# Designing a nanobody against a HicB family protein

The target is a HicB family protein from Chloroflexota, possibly a single domain of it.

Target sequence: MIHIPYTSQLFEEDGQFAALCSELNVSSYGDTPEKALTALQEVVALFLEECQRMGTLKMVLEEAGYHYDHVIRGWVPRQPIQINRLEASFA

Starting nanobody, numbered sequentially like the target: QVQLQESGGGLVQPGGSLRLSCAASGDISSIKILGWYRQSPGKQRELVATIILFGGGEHVYSVKGRFTISRENAKNAWYLQMNSLKPEDTGVYYCHAALRDDTDSWGQGTQVTVSS

This is the structural model for those sequences.
């Protein structure tokens, strides 16, 4: 069993909900938060299973910023070291 | 069964653009994932772009921002728009469809050569 961790961000858009996998830049929609998240999980799984079947999984994950960690024996996405809220001002 | 035919390859200068086309025929409703792969001499085949067909929607993935996949459902076709081409993009480009039963359909390949 291969485990690929990823994050999801949930947004409300025009009366629908959007779930985004930021690591792979994949999104899905639903009319409830749960449906949007479920759809995202299914699409990401379908995509990564296809990548595994086609032999492209390593390349796709590395291009997305993942590295393989030999200590935990798993794929680790690139993590931010800092997150800041900034503002641009102009006239 | 699904049959695929590529077109649009050719010779282009660095910085140029090409649009590859894939026409599909046969059991189109059986396609769950479609896309483009490429292979350069001496290298493994690599994924370029794909569309996952799920829940009545389309979910797009592209390895490079210079490349855009799109689908024209009425024509049973999908396209790869390649911009800002570089010599490293040279290779044979294949359209691909994965069917619901996990069988694959491949086009015969179209050559893209980026050379000054």
């Amino acid at each position: 069993m291969i485990h690929i961790p990823y994050t999801s961000q949930l947004f409300e858009e025009d009366g629908q909900f959007a779930a985004l996998c930021s690591e792979l830049n994949v999104s899905s929609y639903g009319d409830t938060p749960e449906k949007a998240l479920t759809a995202l999980q299914e699409v990401v799984a379908l995509f990564l299973e296809e990548c595994q079947r086609m032999g492209t999984l390593k390349m796709v994950l590395e291009e997305a910023g993942y590295h393989y960690d030999h200590v935990i024996r798993g794929w680790v996405p690139r993590q931010p070291i800092q997150i800041n809220r900034l503002e641009a001002s102009f006239a | 069964q699904v049959q695929l035919q590529e077109s649009g390859g050719g010779l282009v200068q660095p910085g140029g653009s090409l649009r590859l086309s894939c026409a599909a025929s046969g059991d189109i409703s059986s396609i769950k994932i479609l896309g483009w792969y490429r292979q350069s001499p001496g290298k493994q085949r690599e994924l370029v772009a794909t569309i996952i067909l799920f829940g009545g929607g389309e979910h797009v993935y592209s390895v490079k921002g210079r490349f855009t996949i799109s689908r024209e459902n009425a024509k049973n076709a999908w396209y790869l728009q390649m911009n800002s081409l570089k010599p490293e993009d040279t290779g044979v480009y294949y359209c691909h469809a994965a069917l619901r039963d996990d069988t694959d359909s491949w086009g015969q390949g179209t050559q893209v050569t980026v050379s000054s």

Nothing here has been measured: the structures are predicted, and every statement about binding is inferred from them.

## 1. A98→P

A98, in the binder's CDR3, only grazes target E50 and R53. The sequence containing A98→P is predicted to bind more loosely, so the starting design remains the running best.

Proline rests against E50, but binder D102 loses its backbone hydrogen bond and packing with target R53. Proline restricts the backbone, which may shift the loop away from that arginine.

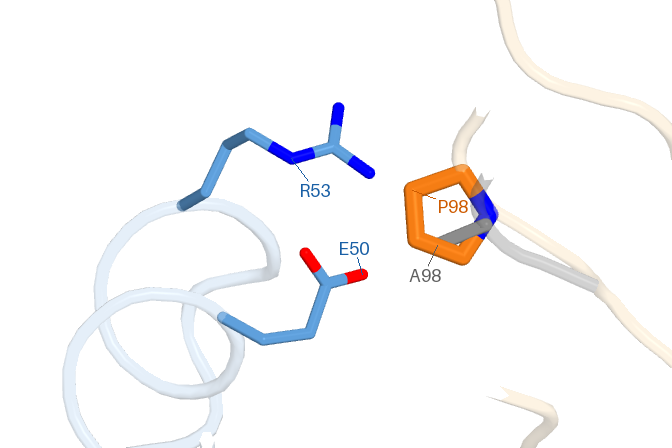
A98→P beside target E50 and R53, with the old side chain gray, the new one orange and target residues blue. Here and below, any dashes link polar atoms that lie close in one sampled model; the discussion ignores those that don't recur across predictions.

## 2. H59→S

H59, in the binder's CDR2, hydrogen-bonds to the backbone of target S27 and lies against S28 and V43. The H59→S variant shows better predicted binding and becomes the running best.

Serine keeps the bond to S27 and adds one to S28, while binder I52 now reaches target V43. A small hydroxyl side chain probably lets CDR2 settle closer to this target strand.

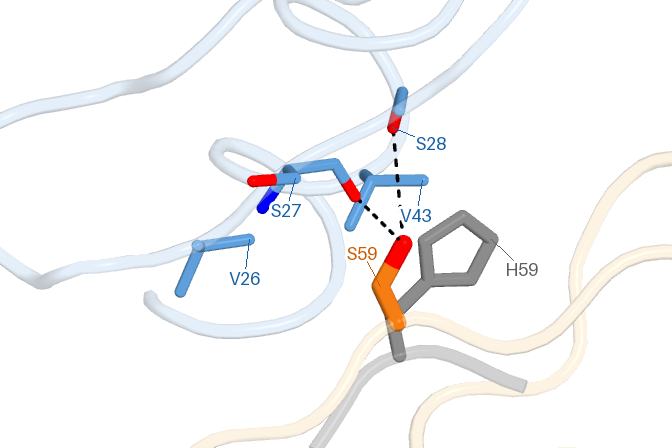
H59→S with target V26, S27, S28 and V43.

## 3. S59→I

Binder S59 hydrogen-bonds to target S28 and the backbone of S27. After S59→I, the binder is expected to show a large loss in affinity relative to the running best, and serine stays.

The mutant has no reliable pose, so its contacts cannot be read. Isoleucine is bulkier and lacks a hydroxyl, plausibly a poor match for a snug, polar site.

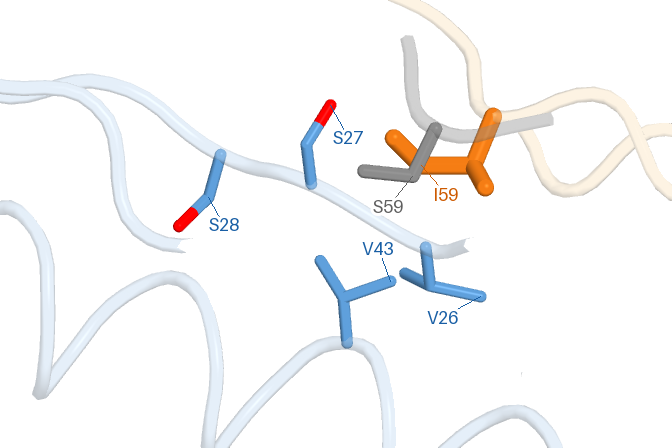
S59→I with target V26, S27, S28 and V43.

## 4. F54→I

F54, in the binder's CDR2, covers A39, E42 and V43 on a target helix. The sequence containing F54→I is predicted to bind more loosely and is set aside.

Isoleucine still meets E42 and V43 but no longer reaches A39. Both side chains are hydrophobic, so the likely difference is the broad face of the ring.

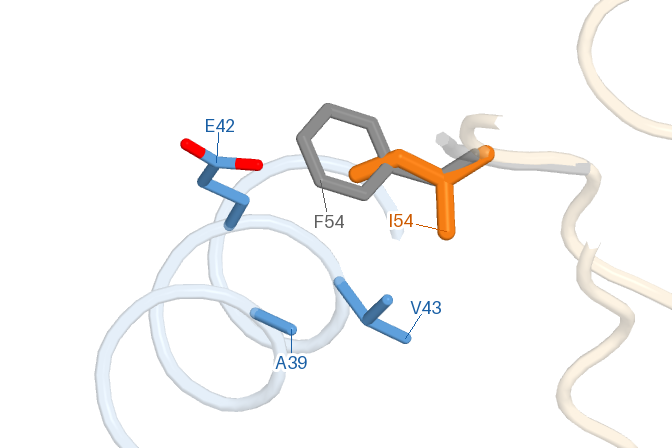
F54→I with target A39, E42 and V43.

## 5. I52→F

Binder I52, also in CDR2, sits against the hydrophobic target residues V43, L46 and F47. The I52→F variant shows far poorer predicted binding, and isoleucine is retained.

No trustworthy pose emerges. Isoleucine may already fill the available space, leaving no room for a rigid ring even in hydrophobic surroundings.

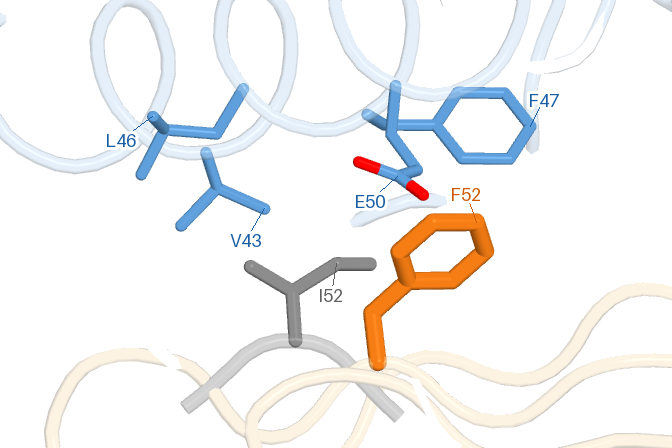
I52→F with target V43, L46, F47 and E50.

## 6. K32→F

K32, in the binder's CDR1, has no consistent contact with the target. After K32→F, the modelled affinity falls far below that of the running best, so lysine stays.

Phenylalanine only brushes target L46, while binder D102 loses the packing and salt bridge it has with target R53 in the running best. The effect seems indirect: the ring may disturb CDR3, or the lost positive charge may matter near acidic target E50.

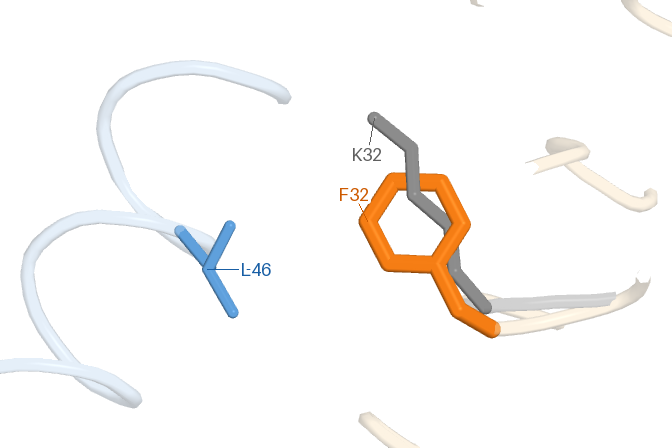
K32→F near target L46.

## 7. D104→E

Binder D104, in CDR3, forms a salt bridge with target R53 and lies close to the like-charged E50. The sequence containing D104→E is predicted to bind much more loosely and is dropped.

The pose is too uncertain to interpret. Since the charge is unchanged, length is the suspect: an extra methylene could misplace the carboxylate between an attractive arginine and a repulsive glutamate.

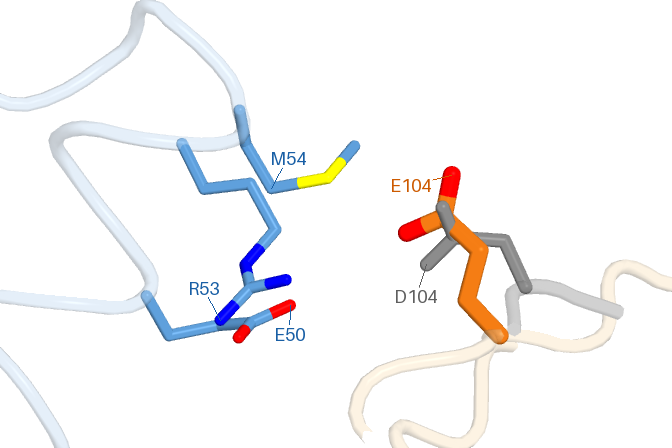
D104→E with target E50, R53 and M54.

## 8. F54→W

Binder F54 lies over target A39, E42 and V43. The F54→W variant shows better predicted binding and becomes the running best, which now carries H59→S + F54→W.

Tryptophan keeps those contacts and extends to S28 and Y29 on the target strand. Next to it, binder G55 gains a backbone hydrogen bond to target E42. The order of isoleucine, phenylalanine and tryptophan suggests that this site rewards a wide aromatic surface spanning helix and strand.

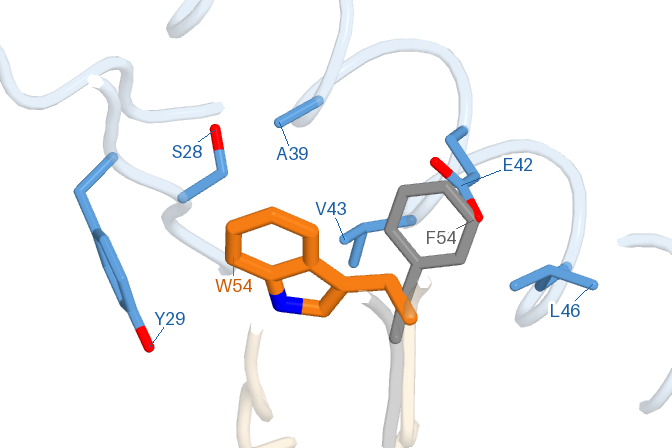
F54→W with target S28, Y29, A39, E42, V43 and L46.

## 9. S59→D

In the running best, binder S59 hydrogen-bonds to the backbone of target S27 and touches V43. After S59→D, the binder is expected to lose much of its affinity, and serine is kept.

Aspartate makes no lasting contact. Binder W54 also lets go of target S28 and Y29, and binder G55 loses its bond to target E42. A carboxylate is costly to bury and cannot donate a hydrogen bond, which may drive CDR2 off the strand.

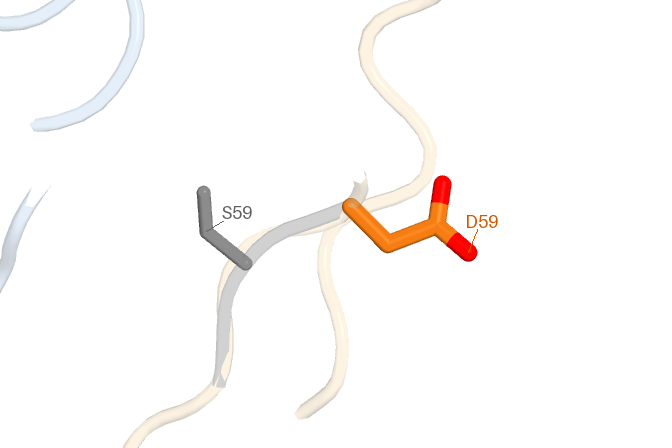
S59→D, with the old binder laid onto the new pose and no target residue close enough to draw.

## 10. D102→N

Binder D102, in CDR3, engages target R53 through a salt bridge, a backbone hydrogen bond and packing, and lies near the like-charged E50. The sequence containing D102→N is predicted to bind about as tightly as the running best, which is unchanged.

Asparagine preserves the backbone bond and packing. Removing the charge removes both the attraction to R53 and the repulsion from E50, and these may roughly cancel.

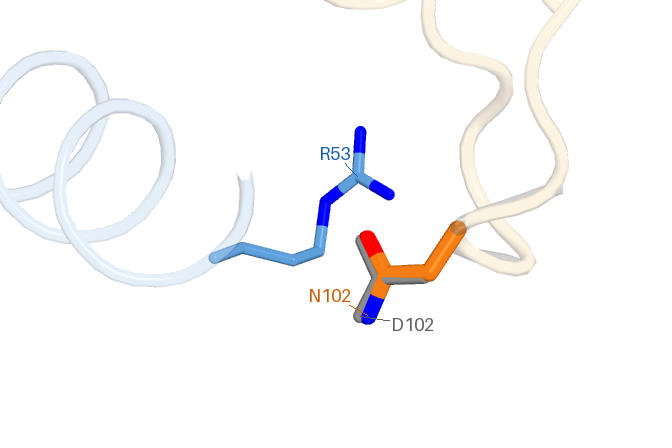
D102→N with target R53.

## 11. K32→R

Binder K32 now makes glancing contact with target E50. The K32→R variant shows essentially unchanged predicted binding and is not carried forward.

Arginine forms a salt bridge with E50 but also approaches the positive target R53, and binder W54 and G55 lose their contacts with target E42. Gains and losses appear to balance. Taken with the phenylalanine mutant, this suggests that position 32 prefers a flexible, positive side chain.

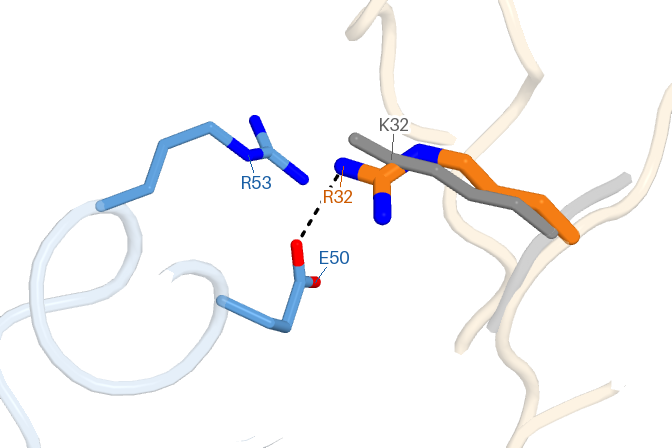
K32→R with target E50 and R53.

## 12. T50→W

Binder T50, in CDR2, rests on target F47. After T50→W, the binder is expected to show a steep drop in affinity, so threonine stays.

Tryptophan touches target F47, E50, C51 and M54, and binder K32 gains a salt bridge with E50. However, the framework gives ground: binder Y37 loses target M54, binder L47 loses target T56, and binder Y61 loses target V26. The large ring probably acts as a wedge, making its own contacts at its neighbours' expense.

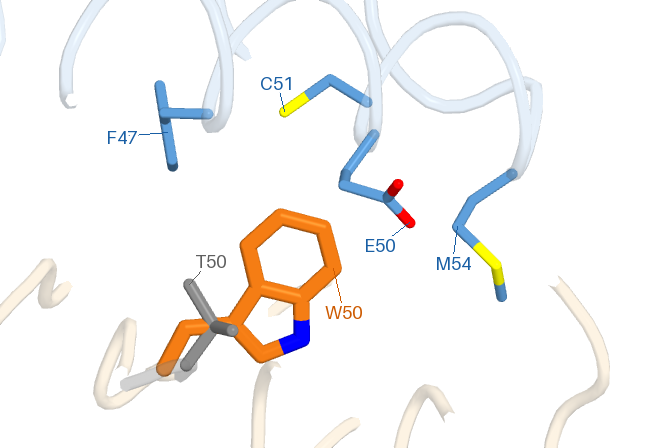
T50→W with target F47, E50, C51 and M54.

## 13. S59→R

Binder S59 holds the backbone of target S27 and lies beside V43. The sequence containing S59→R is predicted to bind far more loosely and is discarded.

Arginine looks well connected, hydrogen-bonding to S28 and the S27 backbone while touching V43. Yet binder W54 loses target S28 and Y29, and although it gains a hydrogen bond to target E42, binder G55 loses its own. The long side chain likely displaces the tryptophan. Across the residues tried at 59, small size with an uncharged polar group seems the best combination.

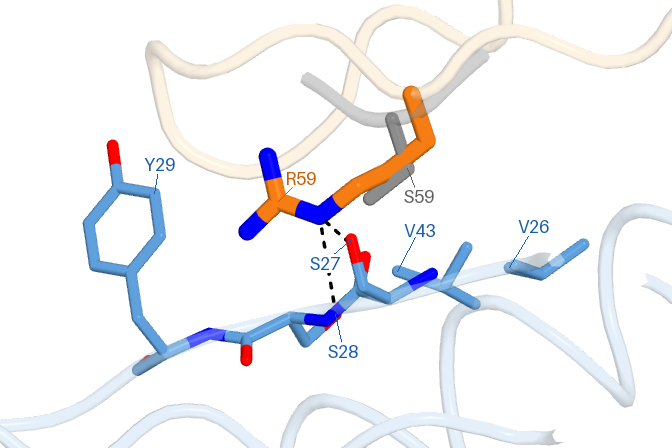
S59→R with target V26, S27, S28, Y29 and V43.

## 14. D102→M

Binder D102 lies against target R53, near E50, with both a salt bridge and a backbone hydrogen bond to the arginine. The D102→M variant shows poorer predicted binding, and aspartate remains.

Methionine keeps only the packing, and binder G55 loses its bond to target E42. Asparagine also lacked the charge but held level, so the backbone bond, perhaps supported by a short polar side chain, may matter more than the salt bridge.

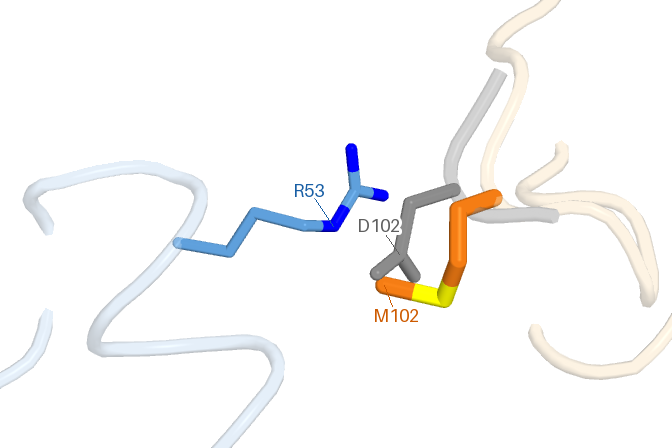
D102→M with target R53.

## 15. E58→R

Binder E58, in CDR2, makes only marginal contact with target Y29. After E58→R, the computed affinity is far lower than that of the running best, so glutamate is retained.

Arginine just skims target S27. Binder W54 shifts toward target L46 and away from S28, Y29 and A39. The slight contacts at 58 do not explain so large an effect, though the charge reversal may reshape the loop carrying the tryptophan.

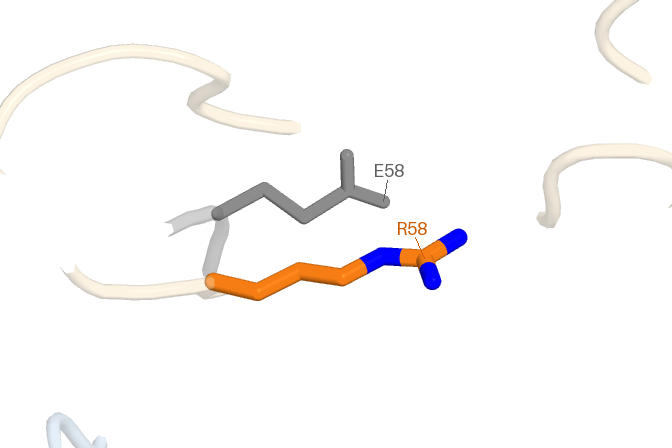
E58→R, with no target residue close enough to draw.

## 16. D104→G

Binder D104 pairs with target R53, close to E50. The sequence containing D104→G is predicted to bind more loosely and is not kept.

Glycine has no stable contact, and binder D102 and G55 lose their backbone bonds to target R53 and E42, respectively. Relief from the repulsion with E50 apparently does not repay the lost salt bridge, and glycine may also loosen CDR3.

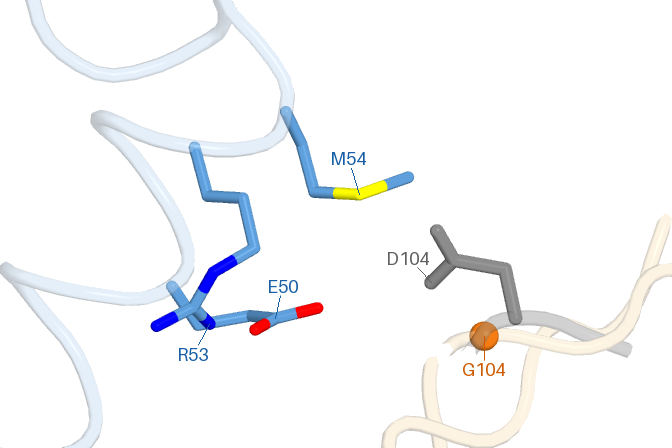
D104→G with target E50, R53 and M54.

## 17. I33→L

Binder I33, in CDR1, leans on target E50. The I33→L variant shows about the same predicted binding, leaving the running best in place.

Leucine additionally reaches target F47. Binder K32 gains a salt bridge with target E50, and binder D104 touches target M54, while binder Y37 loses that methionine. Swapping these isomers seems to redistribute contacts without a net benefit.

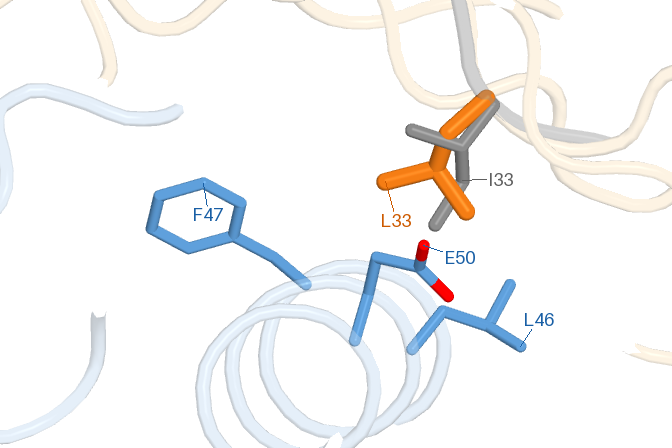
I33→L with target L46, F47 and E50.

## 18. D104→V

Binder D104 makes its salt bridge to target R53 alongside the like-charged E50. After D104→V, the binder is expected to show a loss in affinity, and aspartate stays.

Valine contacts target M54, and binder H96 gains a hydrogen bond to target E50. But the salt bridge is gone, as are the backbone bonds from binder D102 and G55. With glutamate and glycine also falling short, position 104 appears to need both the charge and the short reach of aspartate.

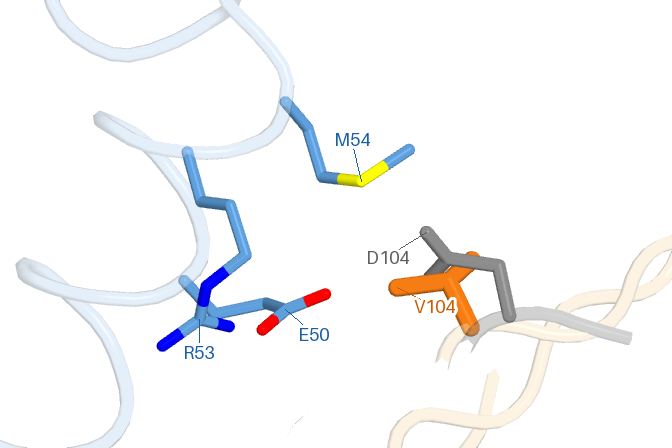
D104→V with target E50, R53 and M54.

## The best design and what the target wants

The overall best carries H59→S + F54→W. It is predicted to bind far better than the starting design, and its interface is modelled with confidence.

Final sequence: QVQLQESGGGLVQPGGSLRLSCAASGDISSIKILGWYRQSPGKQRELVATIILWGGGESVYSVKGRFTISRENAKNAWYLQMNSLKPEDTGVYYCHAALRDDTDSWGQGTQVTVSS

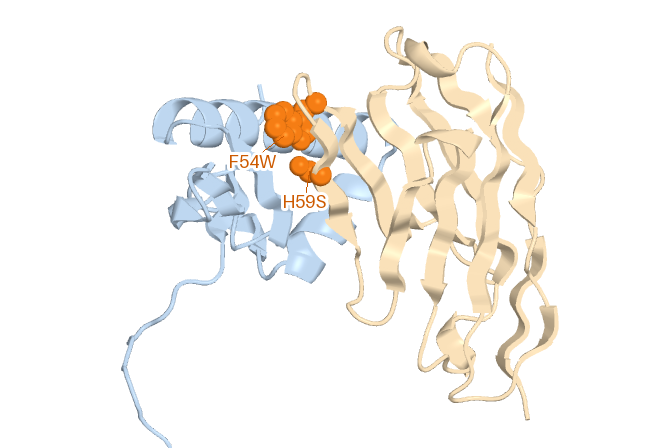
The whole final complex, with the target pale blue, the binder pale orange and the side chains that differ from the start shown as orange spheres.

In CDR2, the predictions favor a broad aromatic residue at 54, bridging target S28 and Y29 to A39, E42 and V43, and a serine at 59 bonded to the backbone of target S27. They favor keeping the compact binder I52 and T50 against the hydrophobic patch around target F47. The framework surrounds this patch, with binder L47 and Y61 on F47 itself, binder Y37 and W106 on target M54, and binder E46 and V63 on target M59 and E63. These framework positions were not varied.

Near target E50 and R53, the predictions favor aspartate at binder 104, aspartate or asparagine at 102, lysine or arginine at 32, and isoleucine or leucine at 33. They disfavor large rings at 32, 50 and 52, bulk or charge at 59, arginine at 58 and proline at 98. A new contact is expected to help only if the binder keeps its existing hold, especially around its own W54 and on target R53.